Q: The target is a BolA-like protein from unclassified Gammaproteobacteria.

Target sequence: MSQPASNEEAKALLEQALPNAEITVNGDGYKYEAIVVSEEFEGMNTLQRHKTVYAALGELITGGALHALSIKAKTPEEVA

Starting nanobody, numbered sequentially: EVQLVESGGGLVQAGGSLRLSCVASGITSGLDFVAWYRQPPGNERDWVATIYRRVTNYADSVKGRFTVSRDNAKNTLYLQMNSLEPEDTATYYCWDFDRQIWGQGTLVTVSS

The structures and outcomes here all come from prediction, with no binding measured.

Which direction does predicted binding move with F33R?

A: Downward. In the nanobody's CDR1, Phe33 rests against Lys51, Tyr54 and Ala55 on a target helix. With arginine, the complex has no reliable pose. Losing a flat ring and putting a positive charge near the target's lysine could both contribute.

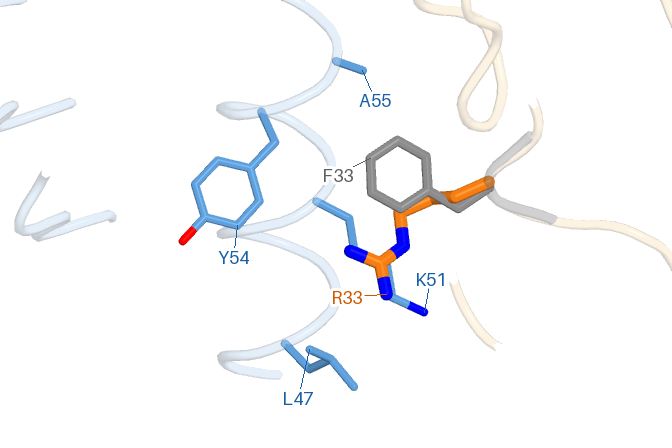
F33R overlaid on the earlier pose near target Lys51, Tyr54 and Ala55, with the old side chain gray, the new one orange and target residues blue. Each close-up shows one of several predicted models, with close polar atoms joined by dashes; the text follows the consensus of the predictions, so the two can differ.

Q: True or false: the Y52S mutant would outperform the running best in predicted binding.

A: False, it would underperform badly. Tyr52 in CDR2 lies across the target's Gln48, Lys51 and Thr52. Serine keeps a hydroxyl but probably cannot cover that stretch of helix, and the model finds no convincing placement.

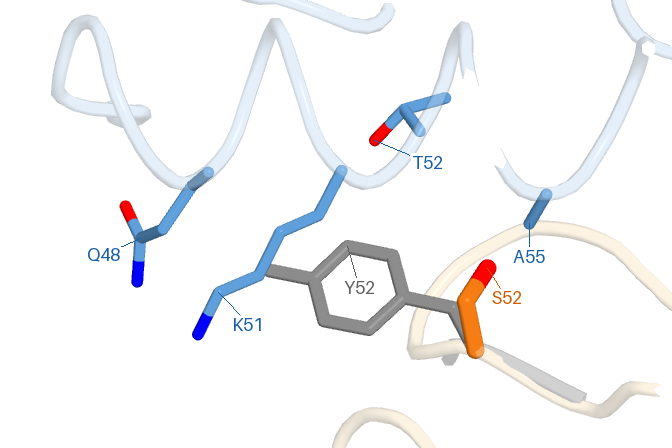
Y52S overlaid on the earlier pose, with target Gln48, Lys51 and Thr52.

Q: In what direction, if any, would N57K move modelled binding?

A: Downward. Asn57 in CDR2 hydrogen-bonds to the backbone of the target's Ala56 and touches its Gly58. With lysine, the binding mode becomes uncertain. A long, charged side chain may be a poor fit so close to the target's main chain.

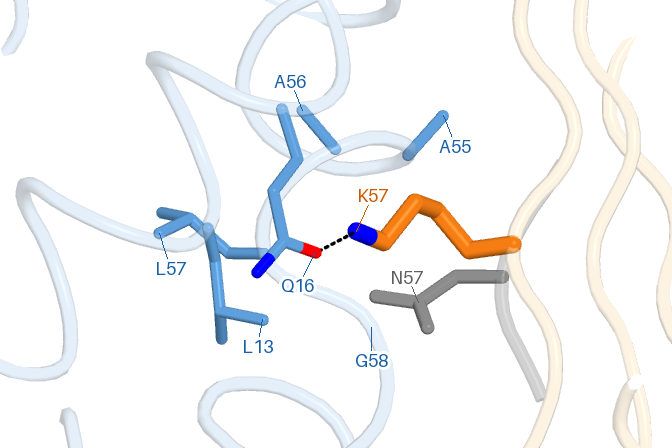
N57K beside target Ala55, Ala56 and Gly58.

Q: Which direction does computed binding move with V55T?

A: Nowhere; it stays about flat, so the starting design remains the running best. Threonine at this CDR2 position meets the target's Ala55 and Ala56 just as valine does, and the binder's Asn57 adds some packing against Ala56. The two side chains have nearly the same shape, which may explain the tie.

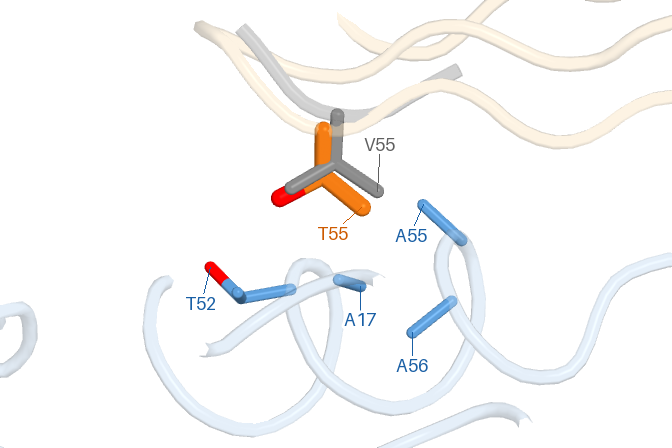
V55T with target Ala17, Thr52, Ala55 and Ala56.

Q: True or false: R53W would beat the running best in predicted binding.

A: False, it would underperform. Arg53 in CDR2 leans on Met44 in a target loop. Tryptophan often pairs well with methionine, but here it leaves the pose unresolved, perhaps because a rigid ring cannot adapt as arginine's flexible chain does.

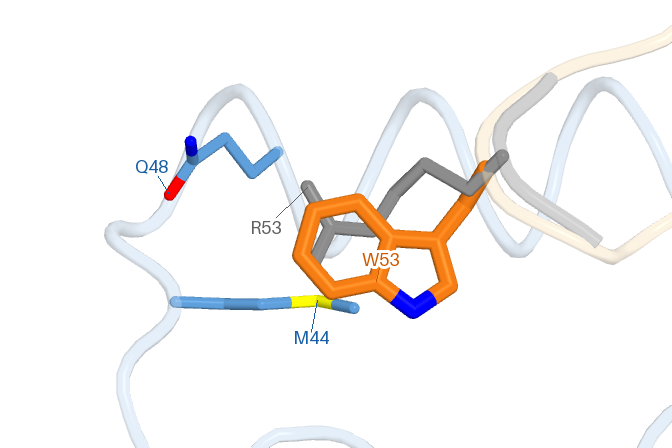
R53W near target Met44 and Gln48.

Q: In what direction, if any, would Y52G move expected binding?

A: Sharply downward. Glycine removes the whole side chain that covers the target's Gln48, Lys51 and Thr52, and no dependable pose emerges. As with serine, the missing ring is the likely cause.

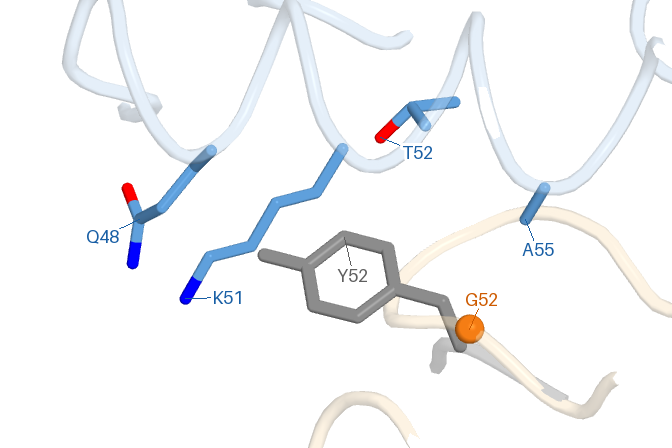
Y52G overlaid on the earlier pose, with target Gln48, Lys51 and Thr52.

Q: Which direction does predicted binding move with F33Y?

A: Upward, and this mutant becomes the running best. Tyrosine keeps phenylalanine's contacts with the target's Lys51 and Ala55 but gives up the one with Tyr54. Its hydroxyl may suit the polar surroundings of the lysine, although no new hydrogen bond appears and the contacts do not explain the gain.

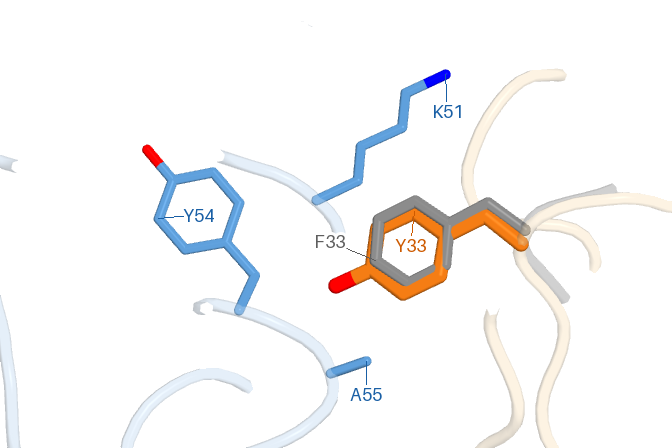
F33Y with target Lys51, Tyr54 and Ala55.

Q: True or false: adding V55I would outperform the running best in modelled binding.

A: True, it would outperform it, and the substitution is kept alongside F33Y. Valine reaches the target's Ala55 and Ala56, while isoleucine also reaches Ala17 and Thr52. Its extra carbon seems to fill space among these small residues that valine and threonine leave open.

Other binder residues gain contacts too. Asp32 forms a salt bridge with the target's Lys51, and Arg54 hydrogen-bonds to the backbone of the target's Ala17 and settles against its Glu40.

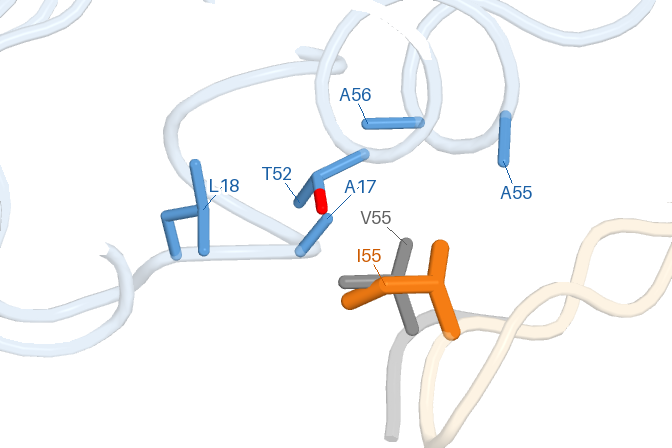
V55I among target Ala17, Thr52, Ala55 and Ala56.

Q: In what direction, if any, would D32E move predicted binding?

A: No direction; it stays roughly put, and Asp32 is retained. This CDR1 aspartate pairs with the target's Lys51, whereas the longer glutamate makes no lasting contact. The tie suggests that this salt bridge adds little, possibly because Asp98 in CDR3 already pairs with the same lysine.

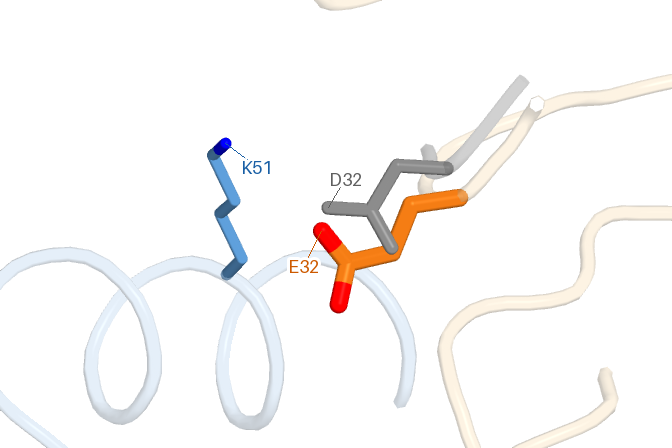
D32E near target Lys51.

Q: Which direction does computed binding move with Y33R?

A: Steeply downward. The binder's Tyr33 sits against the target's Lys51 and Ala55, and arginine again leaves the complex without a trustworthy pose. Trading a ring for a positive charge next to that lysine appears no more acceptable in this improved design.

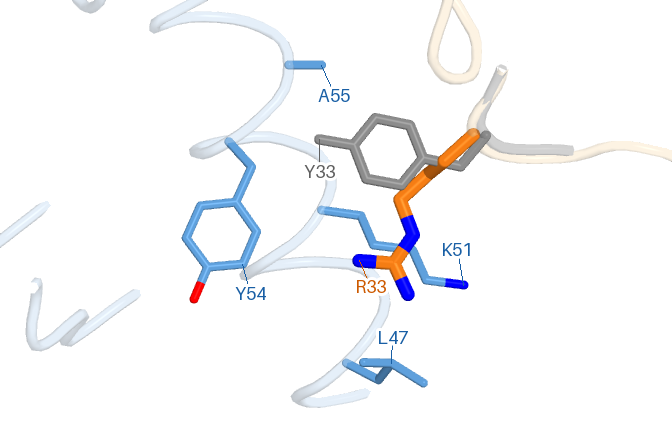
Y33R overlaid on the earlier pose, with target Lys51, Tyr54 and Ala55.

Q: True or false: the Y52T mutant would outperform the running best in expected binding.

A: False, it would fall far short. The model cannot confidently place the nanobody once threonine replaces the tyrosine lying on the target's Gln48, Lys51 and Thr52. Serine, glycine and threonine all lack a broad surface, which points to the ring's size and shape as what matters.

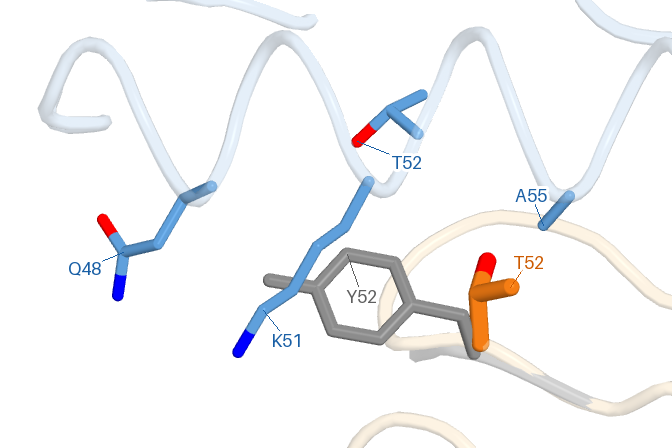
Y52T overlaid on the earlier pose, with target Gln48, Lys51 and Thr52.

Q: In what direction, if any, would R54S move modelled binding?

A: Downward, by a wide margin. Arg54 in CDR2 lies against the target's Glu40, forms a salt bridge with it and hydrogen-bonds to the backbone of the target's Ala17. With serine, no clear binding mode remains, presumably because it has neither the reach nor the charge.

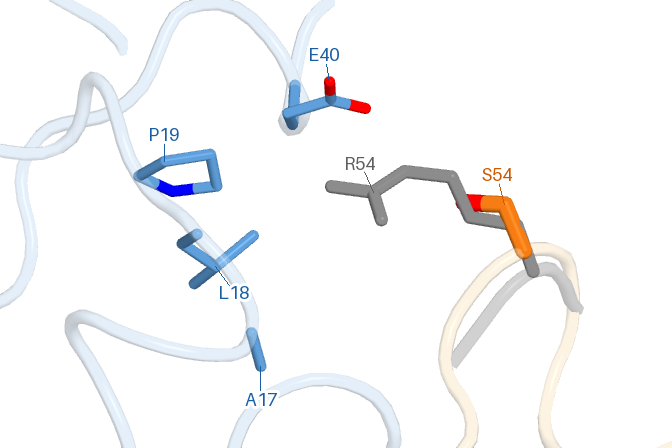
R54S near target Ala17 and Glu40.

Q: Which direction does predicted binding move with N57S?

A: Upward, so it joins F33Y and V55I in the running best. Asparagine bonds to the backbone of the target's Ala56 and touches Gly58, while serine bonds to the backbone of Ala55 instead. A short hydrogen-bonding side chain may fit more comfortably against the helix.

The gain comes even though the binder's Asp32 loses its salt bridge to the target's Lys51 and Arg54 loses its bond to the target's Ala17. Neither interaction therefore looks essential.

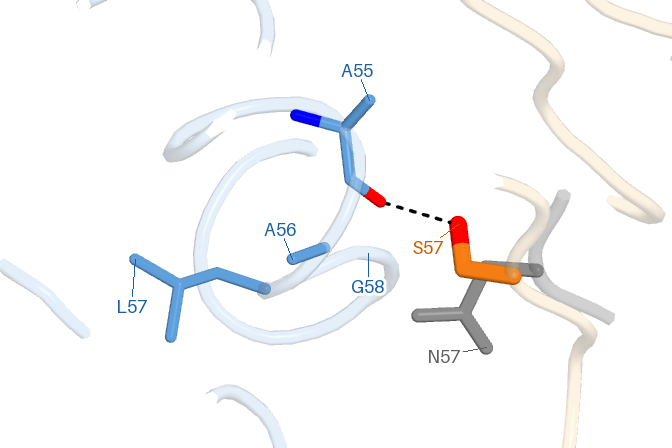
N57S beside target Ala55, Ala56 and Gly58.

Q: True or false: I55V would improve on the running best in computed binding.

A: False, it would do far worse. Isoleucine nestles among the target's Ala17, Thr52, Ala55 and Ala56, and going back to valine leaves the pose in doubt. Valine supports a pose in the starting design, so the extra carbon may matter more in the presence of the other substitutions.

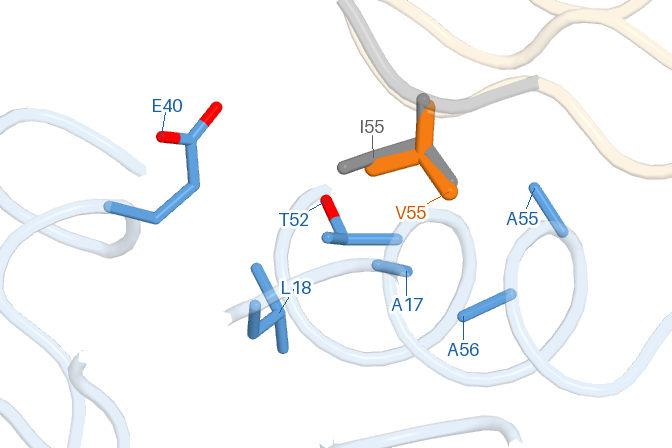
I55V overlaid on the earlier pose, with target Ala17, Thr52, Ala55 and Ala56.

Q: In what direction, if any, would R53F move predicted binding?

A: Strongly downward. Replacing the arginine that rests on the target's Met44 with phenylalanine gives no credible pose. The ring is smaller than tryptophan's, so excess bulk alone is an unlikely explanation.

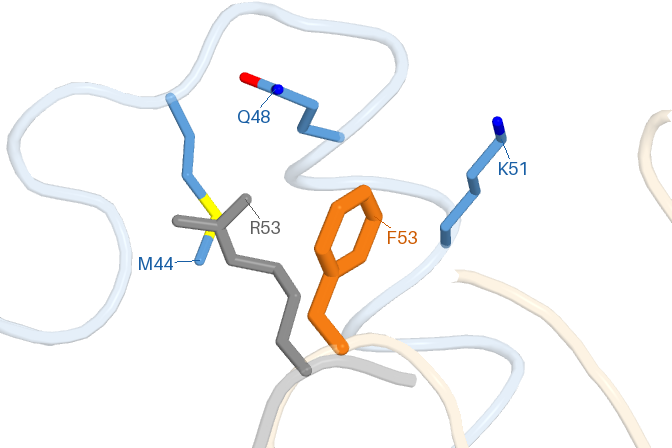
R53F overlaid on the earlier pose, with target Met44, Gln48 and Lys51.

Q: Which direction does modelled binding move with Y33Q?

A: Far downward. In the running best, the binder's Tyr33 contacts only the target's Lys51. Glutamine keeps that contact, and the binder's Asp32 even regains its salt bridge to the lysine. The contacts do not account for the drop, though a flexible amide may support the lysine's chain less well than a ring does.

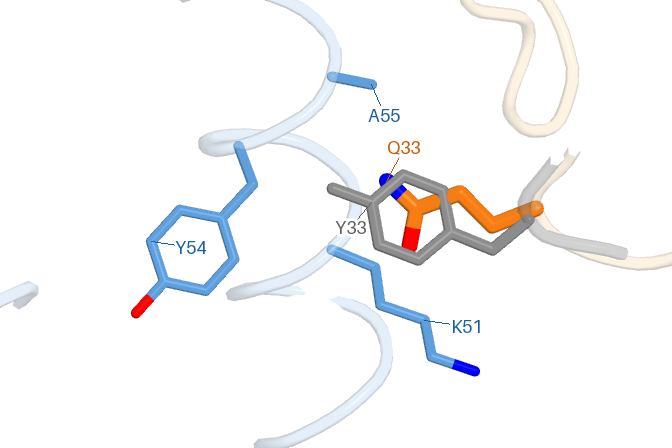
Y33Q with target Lys51, Tyr54 and Ala55.

Q: True or false: Y33V would outperform the running best in expected binding.

A: False, it would trail far behind. Valine still touches the target's Lys51, but the interface shifts. The binder's Asp32 pairs with that lysine, its Tyr37 hydrogen-bonds to the target's Thr62, and its Tyr52 picks up the target's Ala55. Meanwhile, the binder's Trp47 leaves Thr62 and its Ile55 leaves the target's Ala17.

With arginine, glutamine and valine all faring poorly, position 33 appears to need an aromatic ring.

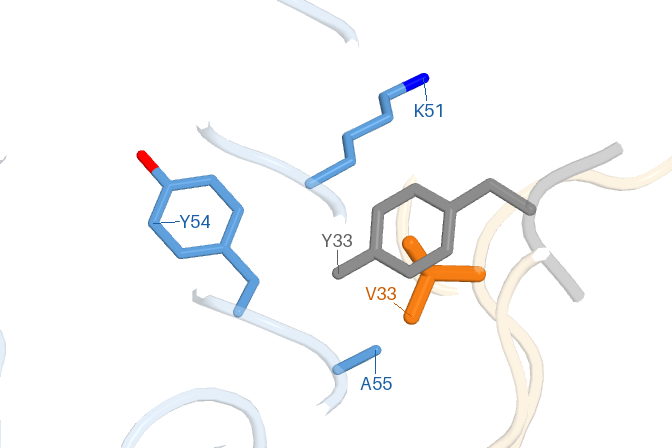
Y33V with target Lys51, Tyr54 and Ala55.

Q: In what direction, if any, would R53L move computed binding?

A: Steeply downward. Leucine might seem a natural partner for the target's Met44, yet it yields no settled pose in place of arginine. Tryptophan, phenylalanine and leucine all remove a positive charge, which may be useful against this acidic target. Arginine's packing on Met44 does not by itself explain the preference.

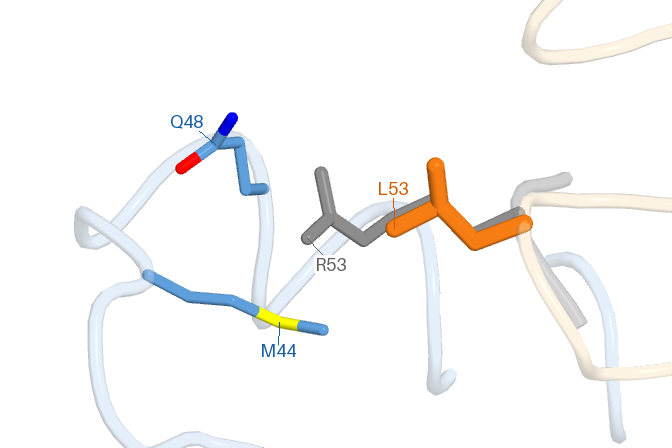
R53L near target Met44 and Gln48.

Q: Which direction does predicted binding move with S57G?

A: Sharply downward. Glycine removes the hydroxyl with which the binder's Ser57 can bond to the backbone of the target's Ala55, and the placement becomes unreliable. It may also loosen the CDR2 region. The position seems to suit a compact hydrogen-bonding side chain, with lysine too long and glycine offering none.

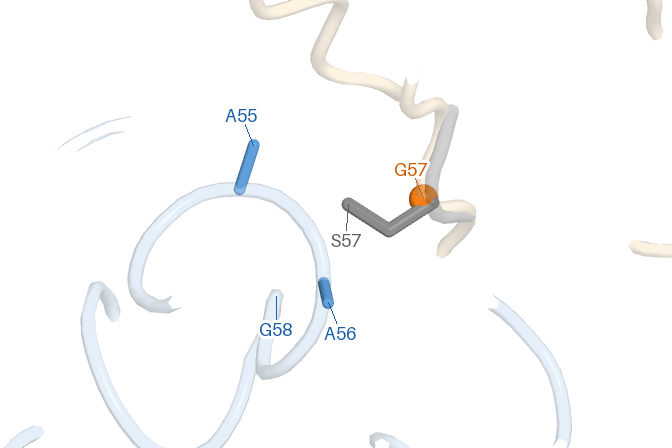
S57G overlaid on the earlier pose, with target Ala55, Ala56 and Gly58.

Q: Which design comes out best overall?

A: The one carrying F33Y, V55I and N57S. It is predicted to bind far better than the starting nanobody, with moderate confidence in the modelled interface.

Final sequence: EVQLVESGGGLVQAGGSLRLSCVASGITSGLDYVAWYRQPPGNERDWVATIYRRITSYADSVKGRFTVSRDNAKNTLYLQMNSLEPEDTATYYCWDFDRQIWGQGTLVTVSS

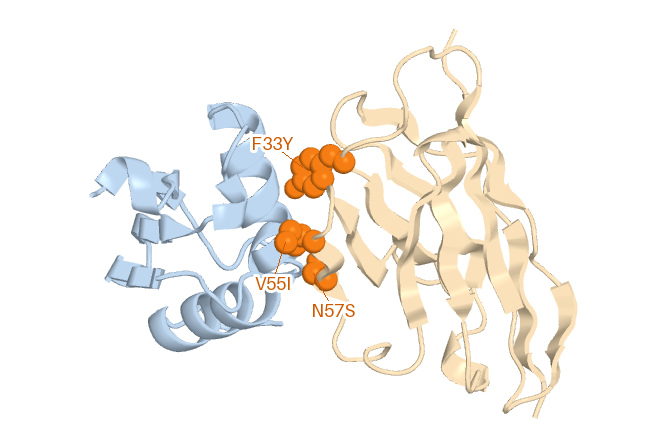
The whole final complex, with the target pale blue, the binder pale orange and side chains that differ from the start as orange spheres.

Q: What does this target want from a binder?

A: The predictions favor close coverage of the target's helix from Gln48 to Ala56, mostly by CDR2. That means aromatic rings at binder positions 33 and 52, with tyrosine preferred, both against the target's Lys51. At 55 they favor isoleucine, which fills the space among the target's Ala17, Thr52, Ala55 and Ala56. At 57 they favor serine, bonded to the target's backbone.

They also favor keeping the binder's Arg53 on the target's Met44 and Arg54 paired with the target's Glu40. The binder's Trp47, Thr50 and Asp98 contact the target's Gly58, Glu59 and Thr62, its Ala55, and its Lys51, respectively, but their side-chain preferences are untested. Position 32 accepts either acidic residue.

The predictions argue against nonaromatic residues at 33, small ones at 52, hydrophobic replacements at 53, serine at 54, a return to valine at 55, and lysine or glycine at 57. An extra salt bridge does not appear to make up for losing the ring at 33.